Student: The target is a bacterial YtkA-like domain-containing protein: MKRVHWFLLAVGLALTGCGGGGVGLPPDTTPPVIQSLQVLPDGLIVSGAEILVRVTATDDRAVQTAEVVATYPDGTEGRYAMQADSGSGYRVGFIAQWDMSRATGTALRIQVVVADASGNQATAEKSLSTPLPPPESPF

The starting design is an 84-residue minibinder: SEEEIKKKLEKWAMEILDSILEFLEKEKGKKLKLKIKKRKYEKKKDEDKISVEFEVDNEIYLLIVKVKKKNGKPIDTKAFLYSQ

Modelled complex:
Amino acid sequence: MKRVHWFLLAVGLALTGCGGGGVGLPPDTTPPVIQSLQVLPDGLIVSGAEILVRVTATDDRAVQTAEVVATYPDGTEGRYAMQADSGSGYRVGFIAQWDMSRATGTALRIQVVVADASGNQATAEKSLSTPLPPPESPF
Amino acid sequence: SEEEIKKKLEKWAMEILDSILEFLEKEKGKKLKLKIKKRKYEKKKDEDKISVEFEVDNEIYLLIVKVKKKNGKPIDTKAFLYSQ
Repeated sequence: MKRVHWFLLAVGLALTGCGGGGVGLPPDTTPPVIQSLQVLPDGLIVSGAEILVRVTATDDRAVQTAEVVATYPDGTEGRYAMQADSGSGYRVGFIAQWDMSRATGTALRIQVVVADASGNQATAEKSLSTPLPPPESPF
Repeated sequence: SEEEIKKKLEKWAMEILDSILEFLEKEKGKKLKLKIKKRKYEKKKDEDKISVEFEVDNEIYLLIVKVKKKNGKPIDTKAFLYSQ
């Protein structure tokens, strides 16, 4: 912040423009770093399975959000906000569920998106195997 | 007819079980047996449902297969598989 009298009026605008969350700090341009991604179970997934996703992620300032975006074999998405664990860890558990009669593929895609307060992002992805689409409905 | 819907739904559920068994055999690289533990048919005004509890390779699963109805006519189907 270069002018003191100007900042008395602008201090409340910190997050709406360049300048980030910290008044007087340079903008944060460094994205978070995802250091590990674990998905349990690892391998074959059937509809109704409980899935646990764990990630470790760091940022030069702070990780603000972590989210799982699951793409199911029927083309639907689930979004699951992750909770901080110990240290730099984040985790979420959810029930994987999709309509098997509408499945067109054999993969469940798990994507983790980690963001800091400035909107810099890192992503990581893992695909799990799912059953073949079922026979066509008789109806 | 209600009997026709039930028979078609039962047949479809069995075809799905065969498909699941084939998939599991491919993924595990060995022949497996599928044992049906329970089956249940439930009829409602707007929906008929078959639930099949079965075992493959010492794991228990629940298949739920539904047909949604409007004015007694099938309009949609859904199939869900759960690990127990």

How does it sit on the target?

Tutor: The structures and outcomes here are model predictions, plausible but never measured. The binder mainly uses its first helix and fourth strand. The helix follows the target's proline-rich tail, with binder Trp12 against target Glu136 to Pro138, while binder Ile5, Lys8, Leu9, Val67 and Pro74 surround target Phe139. The strand runs along target Gln97 to Arg102, making backbone hydrogen bonds, and reaches target Val46 to Gly48.

Student: The first candidate is p.Phe80His. In the binder's fourth strand, Phe80 lies against target Gln97, Trp98 and Asp99. What happens?

Tutor: It scores level with the starting design, which remains the parent sequence, the one new mutations are made on and compared with. Histidine keeps only the Asp99 contact, so a smaller, more polar ring seems adequate here.

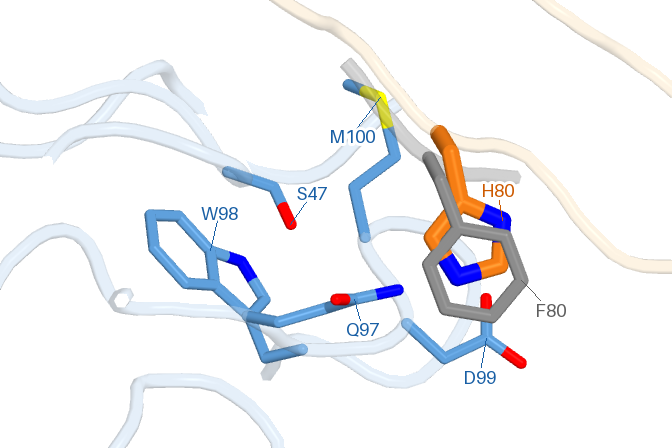
Binder p.Phe80His near target Gln97, Trp98 and Asp99, with the old side chain gray, the new one orange and target residues blue. Only one of the repeated predictions is pictured each time, with dashes for its possible hydrogen bonds; some don't hold up in repeat predictions, and the text doesn't count them.

Student: What about p.Ser83Ile? That serine, in the same strand, just grazes target Val46, Gly48 and Ala49.

Tutor: It outperforms the parent sequence in silico and is carried forward. Isoleucine settles against those same residues, probably covering nonpolar surface that serine is too small to reach.

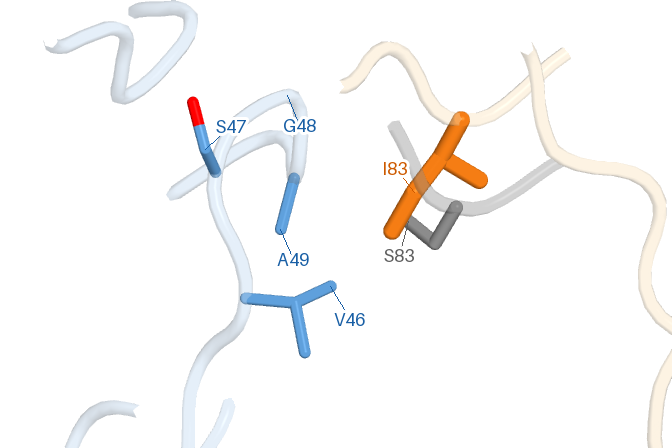
Binder p.Ser83Ile beside target Val46, Gly48 and Ala49.

Student: And p.Leu24Lys, where the helix's leucine brushes target Val46?

Tutor: The score is much the same, so Leu24 stays. Lysine finds no lasting partner on the target, suggesting that the leucine's light touch contributes little.

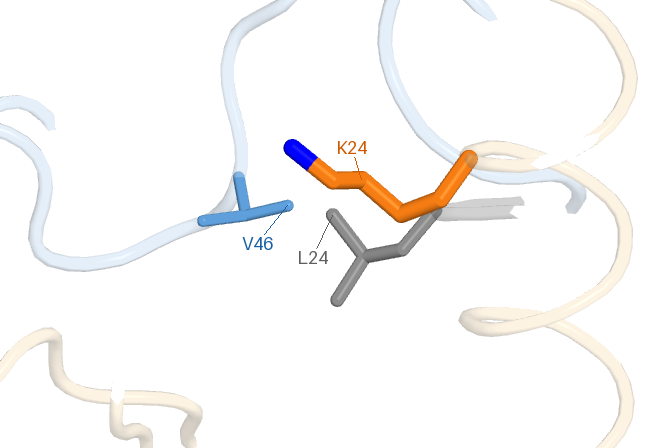
Binder p.Leu24Lys near target Val46.

Student: Next come p.Lys78Gln and p.Tyr82Ala together. Lys78 forms a salt bridge with target Asp99 but sits near target Arg102, and Tyr82 rests on target Gln97.

Tutor: This candidate scores above the parent sequence, and both mutations are kept. Gln78 still lies against Asp99, while Ala82 only skims target Ser47 and Gly48. Removing the repulsion between lysine and arginine may outweigh losing the salt bridge, though either mutation could be responsible.

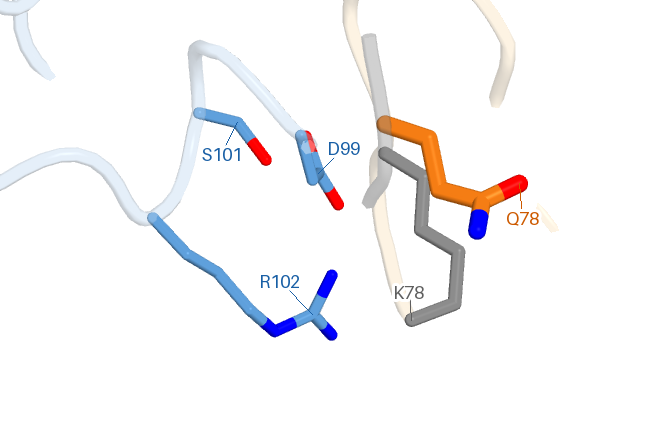
Binder p.Lys78Gln beside target Asp99, Ser101 and Arg102.

Student: How about p.Asp46Asn in a binder loop, with p.Tyr61Phe in the third strand? Neither residue has a steady target contact in the parent sequence.

Tutor: The pair underperforms in silico and is dropped. Asn46 stays clear of the target, and Phe61 makes only a glancing contact with target Val46. The contacts don't explain the decline.

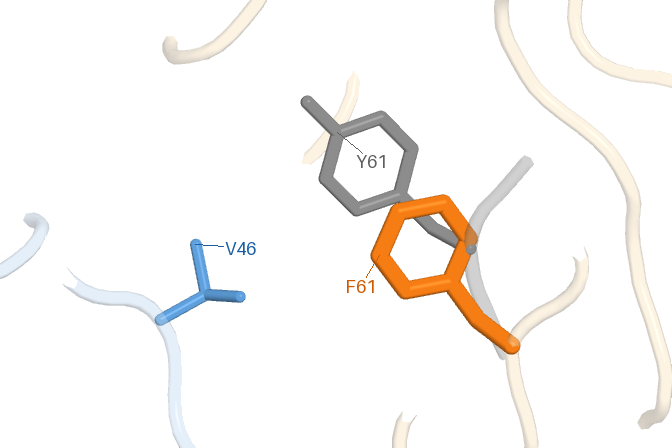
Binder p.Tyr61Phe near target Val46.

Student: What of p.Ser19Trp with p.Lys44Gly? The helix's Ser19 hardly reaches target Pro135, and Lys44, in the first strand, has no stable target partner.

Tutor: They score about even with the parent sequence, and neither is kept. Trp19 spreads over target Met100, Pro131 and Pro133 to Pro135, while Gly44 makes no lasting contact. Binder Ala79 and Leu81 gain contact with Met100, but binder Ile20, Phe23 and Ile83 lose target Met100, Thr130 and Val46, respectively. These shifts may cancel, or glycine's flexibility may weaken its strand.

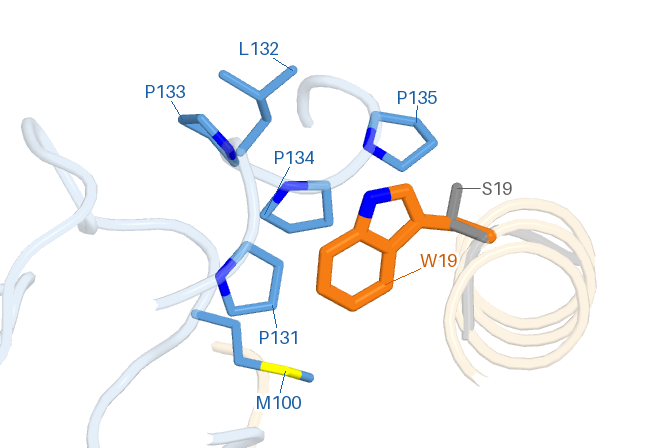
Binder p.Ser19Trp near target Met100 and Pro131 to Pro135, with the old binder laid onto the new pose.

Student: Now take p.Phe23Thr with p.Gln78Asn. Phe23 covers target Leu44, Thr130 and Pro131, and Gln78 leans on target Asp99.

Tutor: This candidate scores far above the parent sequence and replaces it. Thr23 touches just Pro131, and Asn78 hydrogen-bonds to Asp99. Target Met100 now meets binder Ala79 and Leu81 instead of Ile20. The shorter amide may be better placed for Asp99, and less bulk at 23 may let the binder settle, but this comparison cannot divide the credit.

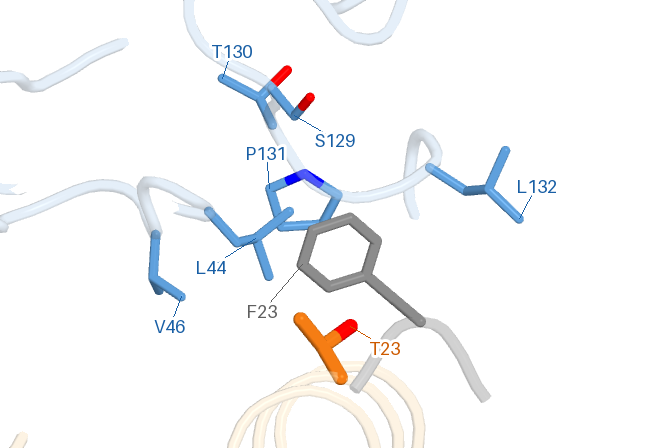
Binder p.Phe23Thr near target Leu44, Thr130 and Pro131.

Student: And p.Lys8Met with p.Ala79Lys? Lys8 lies along target Pro138 and Phe139. Ala79 makes backbone hydrogen bonds with target Asp99 and Met100, and nestles against that methionine.

Tutor: It underperforms badly in silico, so neither is kept. The model cannot place the binder reliably, leaving no new contacts to read. A long, charged lysine may not fit where the backbones meet, although Met8 could also be at fault.

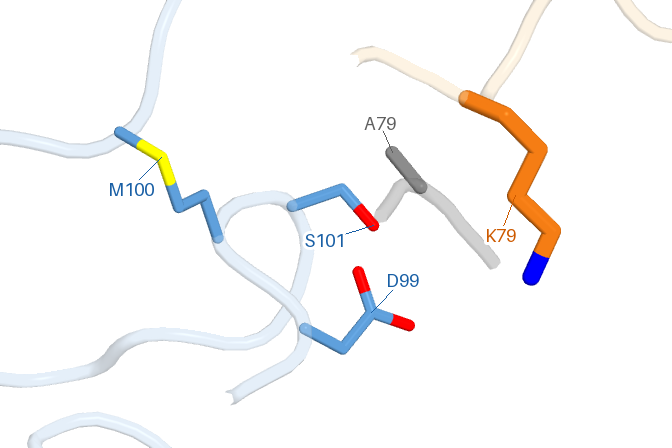
Binder p.Ala79Lys beside target Asp99, Met100 and Ser101.

Student: What does p.Ile83Trp do? The isoleucine currently sits against target Gly48 and Ala49.

Tutor: It scores far below the parent sequence, and Ile83 stays. Tryptophan keeps those contacts, reaches target Ile95 and hydrogen-bonds to the Gly48 backbone, but binder Leu81 loses target Met100. The large ring may lever the strand out of position, so extra contacts need not mean a better design.

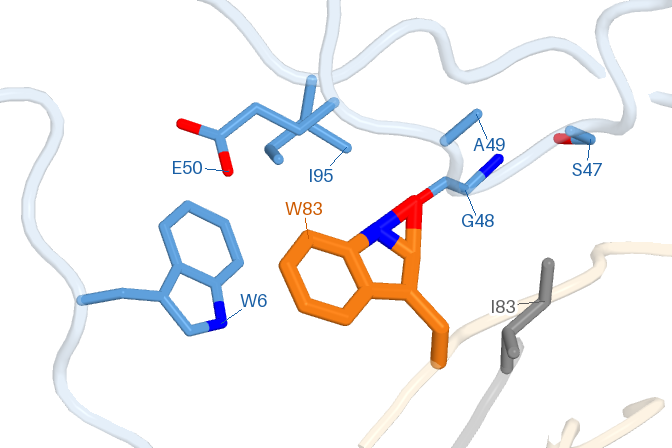
Binder p.Ile83Trp near target Gly48, Ala49 and Ile95.

Student: What about p.Asn78Gln alone, at the residue that hydrogen-bonds to target Asp99?

Tutor: That reversal underperforms by a wide margin in silico and is discarded. Glutamine touches Asp99 without the hydrogen bond. Binder Thr77 and Leu81 also lose hydrogen bonds to target Ser137 and Gln97, and binder Ala79 loses its side-chain contact with target Met100. In this setting, asparagine's shorter reach appears to help seat the strand.

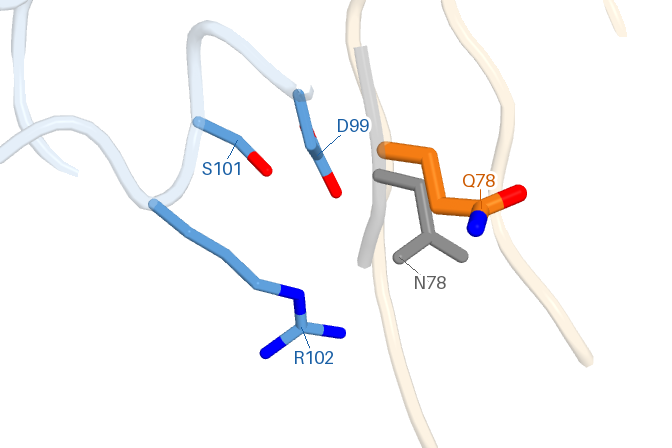
Binder p.Asn78Gln beside target Asp99, Ser101 and Arg102.

Student: Then p.Phe80Leu? Here the phenylalanine lies over target Trp98 and Asp99.

Tutor: The score falls far below that of the parent sequence, which keeps Phe80. Leucine touches only Asp99. So did histidine, without penalty on an earlier parent sequence, so contacts alone don't explain this. A flat ring may suit the spot better than a branched chain.

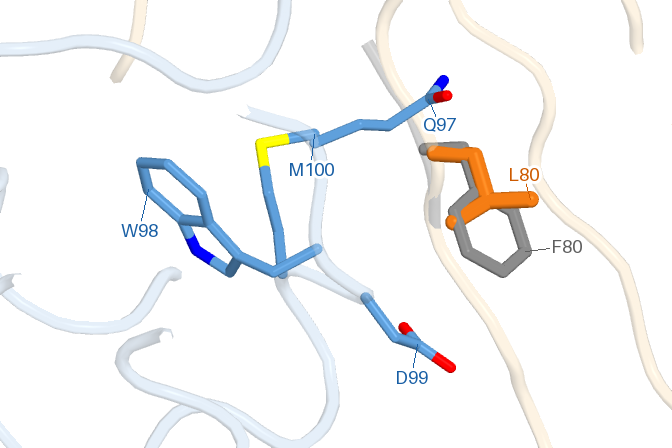
Binder p.Phe80Leu beside target Trp98 and Asp99.

Student: And p.Leu9Trp, at one of the helix residues around target Phe139?

Tutor: This candidate heavily underperforms in silico and is set aside. No trustworthy binding arrangement emerges. Tryptophan probably crowds the pocket that holds Phe139.

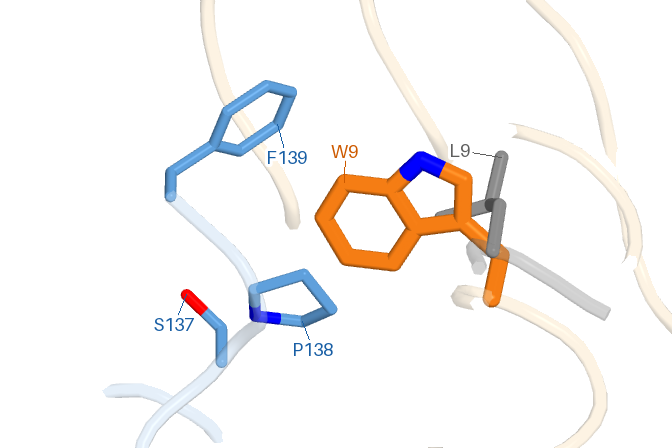
Binder p.Leu9Trp near target Ser137, Pro138 and Phe139.

Student: How does p.Ile83Asn fare, replacing the side chain against target Gly48 and Ala49?

Tutor: It scores below the parent sequence, so isoleucine remains. Asn83 makes a backbone hydrogen bond with Gly48 but gives up the nonpolar contacts. Target Met100 shifts from binder Ala79 and Leu81 to Ile20, and Leu81 loses its hydrogen bond to target Gln97. A polar side chain seems to hold this end of the strand less well.

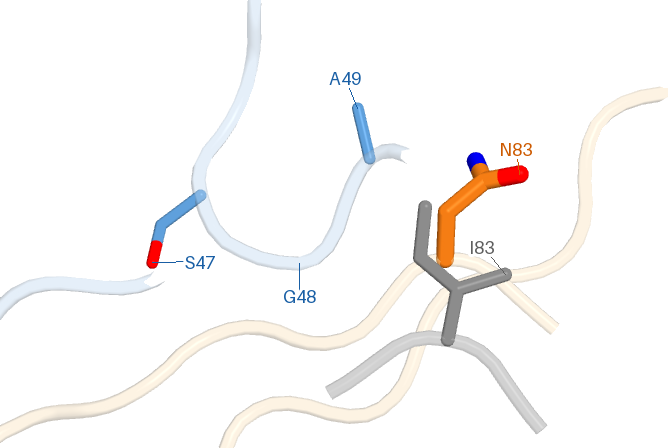
Binder p.Ile83Asn beside target Ser47, Gly48 and Ala49.

Student: Consider p.Pro74His with p.Ile83Val. Pro74 borders target Phe139, and Ile83 still meets target Gly48 and Ala49.

Tutor: Together they score well below the parent sequence, a large drop, and neither is retained. His74 has no steady target contact, and Val83 scarcely reaches Gly48. Binder Ile16 picks up target Pro134, but binder Thr77 loses its hydrogen bond to target Ser137. Both ends of the strand may loosen, though their shares are unknown.

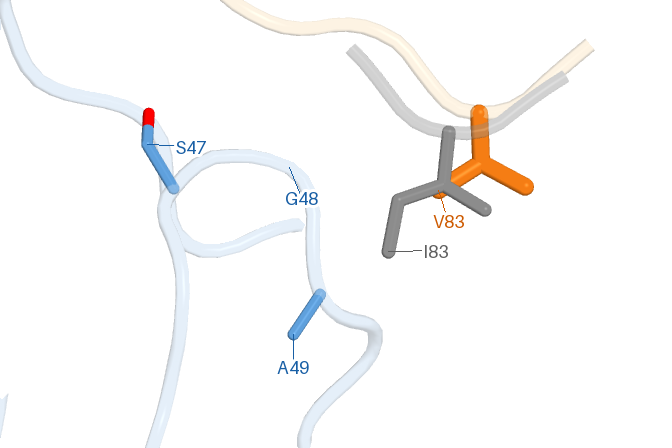
Binder p.Ile83Val beside target Gly48 and Ala49.

Student: What if p.Glu27Asp accompanies p.Asn78Gln? The helix's Glu27 touches target Leu44, and Asn78 has its hydrogen bond to target Asp99.

Tutor: This candidate scores on a par with the parent sequence, which stays unchanged. Asp27 still touches Leu44, Gln78 contacts Asp99 without the hydrogen bond, and binder Glu15 loses target Pro135. The contacts don't explain why glutamine costs so much alone and so little here, so the preference for asparagine may depend on context.

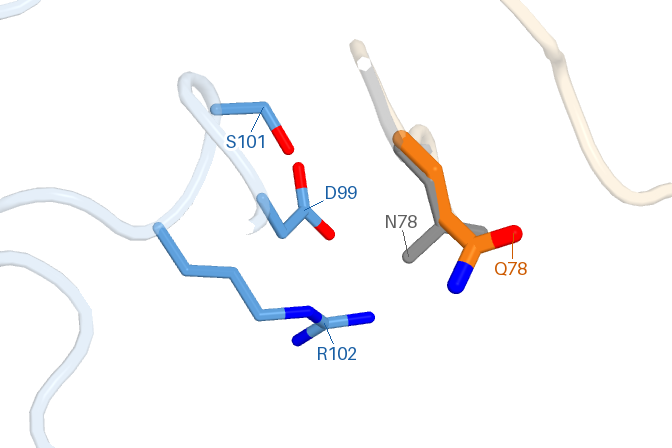
Binder p.Asn78Gln near target Asp99, Ser101 and Arg102.

Student: And p.Ser19Trp by itself? The serine now brushes target Pro134 and Pro135.

Tutor: It outperforms in silico and becomes the parent sequence. Trp19 covers target Met100, Pro131 and Pro133 to Pro135. Binder Glu27 gains a hydrogen bond to the backbone of target Leu44, while binder Thr77 loses its backbone bond to target Ser101. Proline rings make good partners for an aromatic face, which likely explains the gain. Earlier, Gly44 or the bulkier Phe23 in the binder may have masked it.

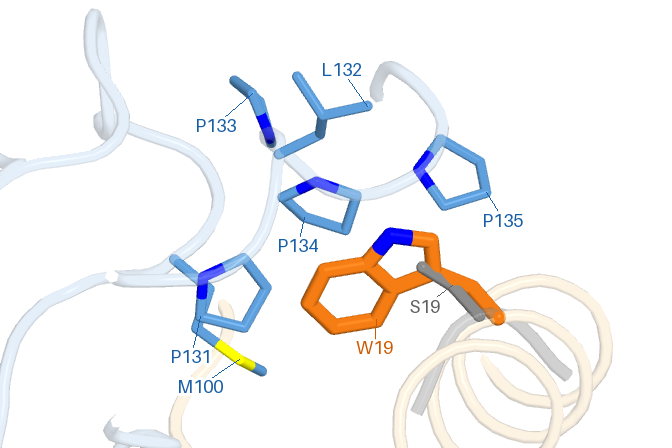
Binder p.Ser19Trp beside target Met100 and Pro131 to Pro135.

Student: What about p.Leu24Phe with p.Glu27Asn? Leu24 lightly touches target Val46, and Glu27 lies against target Leu44, hydrogen-bonding to its backbone.

Tutor: The combination scores below the parent sequence and is left behind. Phe24 presses against Val46, and Asn27 touches Leu44 without the hydrogen bond. Binder Leu81 loses its bond to target Gln97, and binder Ile83 loses target Ala49. Added bulk may displace the strand, or the missing Leu44 bond may matter.

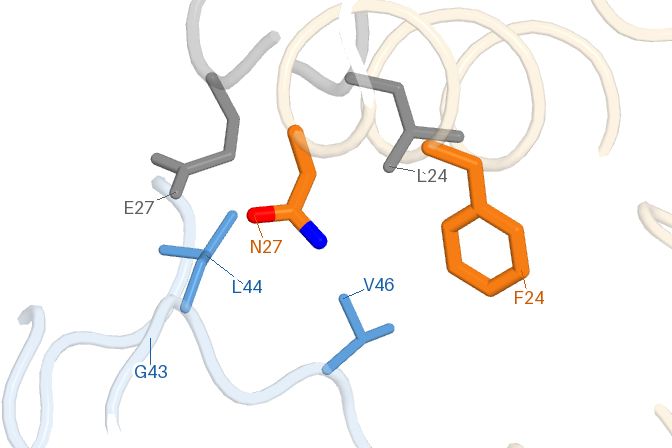
Binder p.Glu27Asn and p.Leu24Phe near target Gly43, Leu44 and Val46.

Student: Which design comes out best overall?

Tutor: The one carrying p.Ser19Trp, p.Phe23Thr, p.Lys78Asn, p.Tyr82Ala and p.Ser83Ile. It scores far above the starting design, and its interface is predicted with confidence.

Its sequence is: SEEEIKKKLEKWAMEILDWILETLEKEKGKKLKLKIKKRKYEKKKDEDKISVEFEVDNEIYLLIVKVKKKNGKPIDTNAFLAIQ

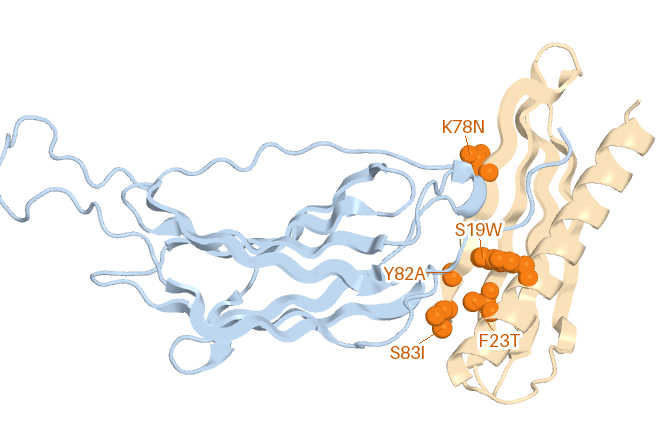
The whole final complex, with the target pale blue, the binder pale orange and side chains that differ from the start as orange spheres.

Student: So what does this target want from a binder?

Tutor: The predictions favor a helix that cradles the target's tail. Binder Ile5, Lys8, Leu9, Val67, Pro74 and Thr77 enclose target Phe139, with Trp12 alongside and Trp19 spanning the target's prolines and Met100. Threonine at binder position 23 belongs to the largest gain, though it is never changed alone.

They also favor a strand hydrogen-bonded along target Gln97 to Arg102. On the binder, that means Asp76 opposite target Arg102, a short neutral amide at 78 for target Asp99, probably a small residue at 79, a flat ring at 80, and Leu81 against target Met100. At 83, isoleucine suits target Gly48 and Ala49 best of the residues tried.

They disfavor tryptophan at binder positions 9 and 83, leucine at 80 and polar residues at 83. Lysine at 78 or 79 and replacing Pro74 also look risky, though that evidence comes only from paired mutations.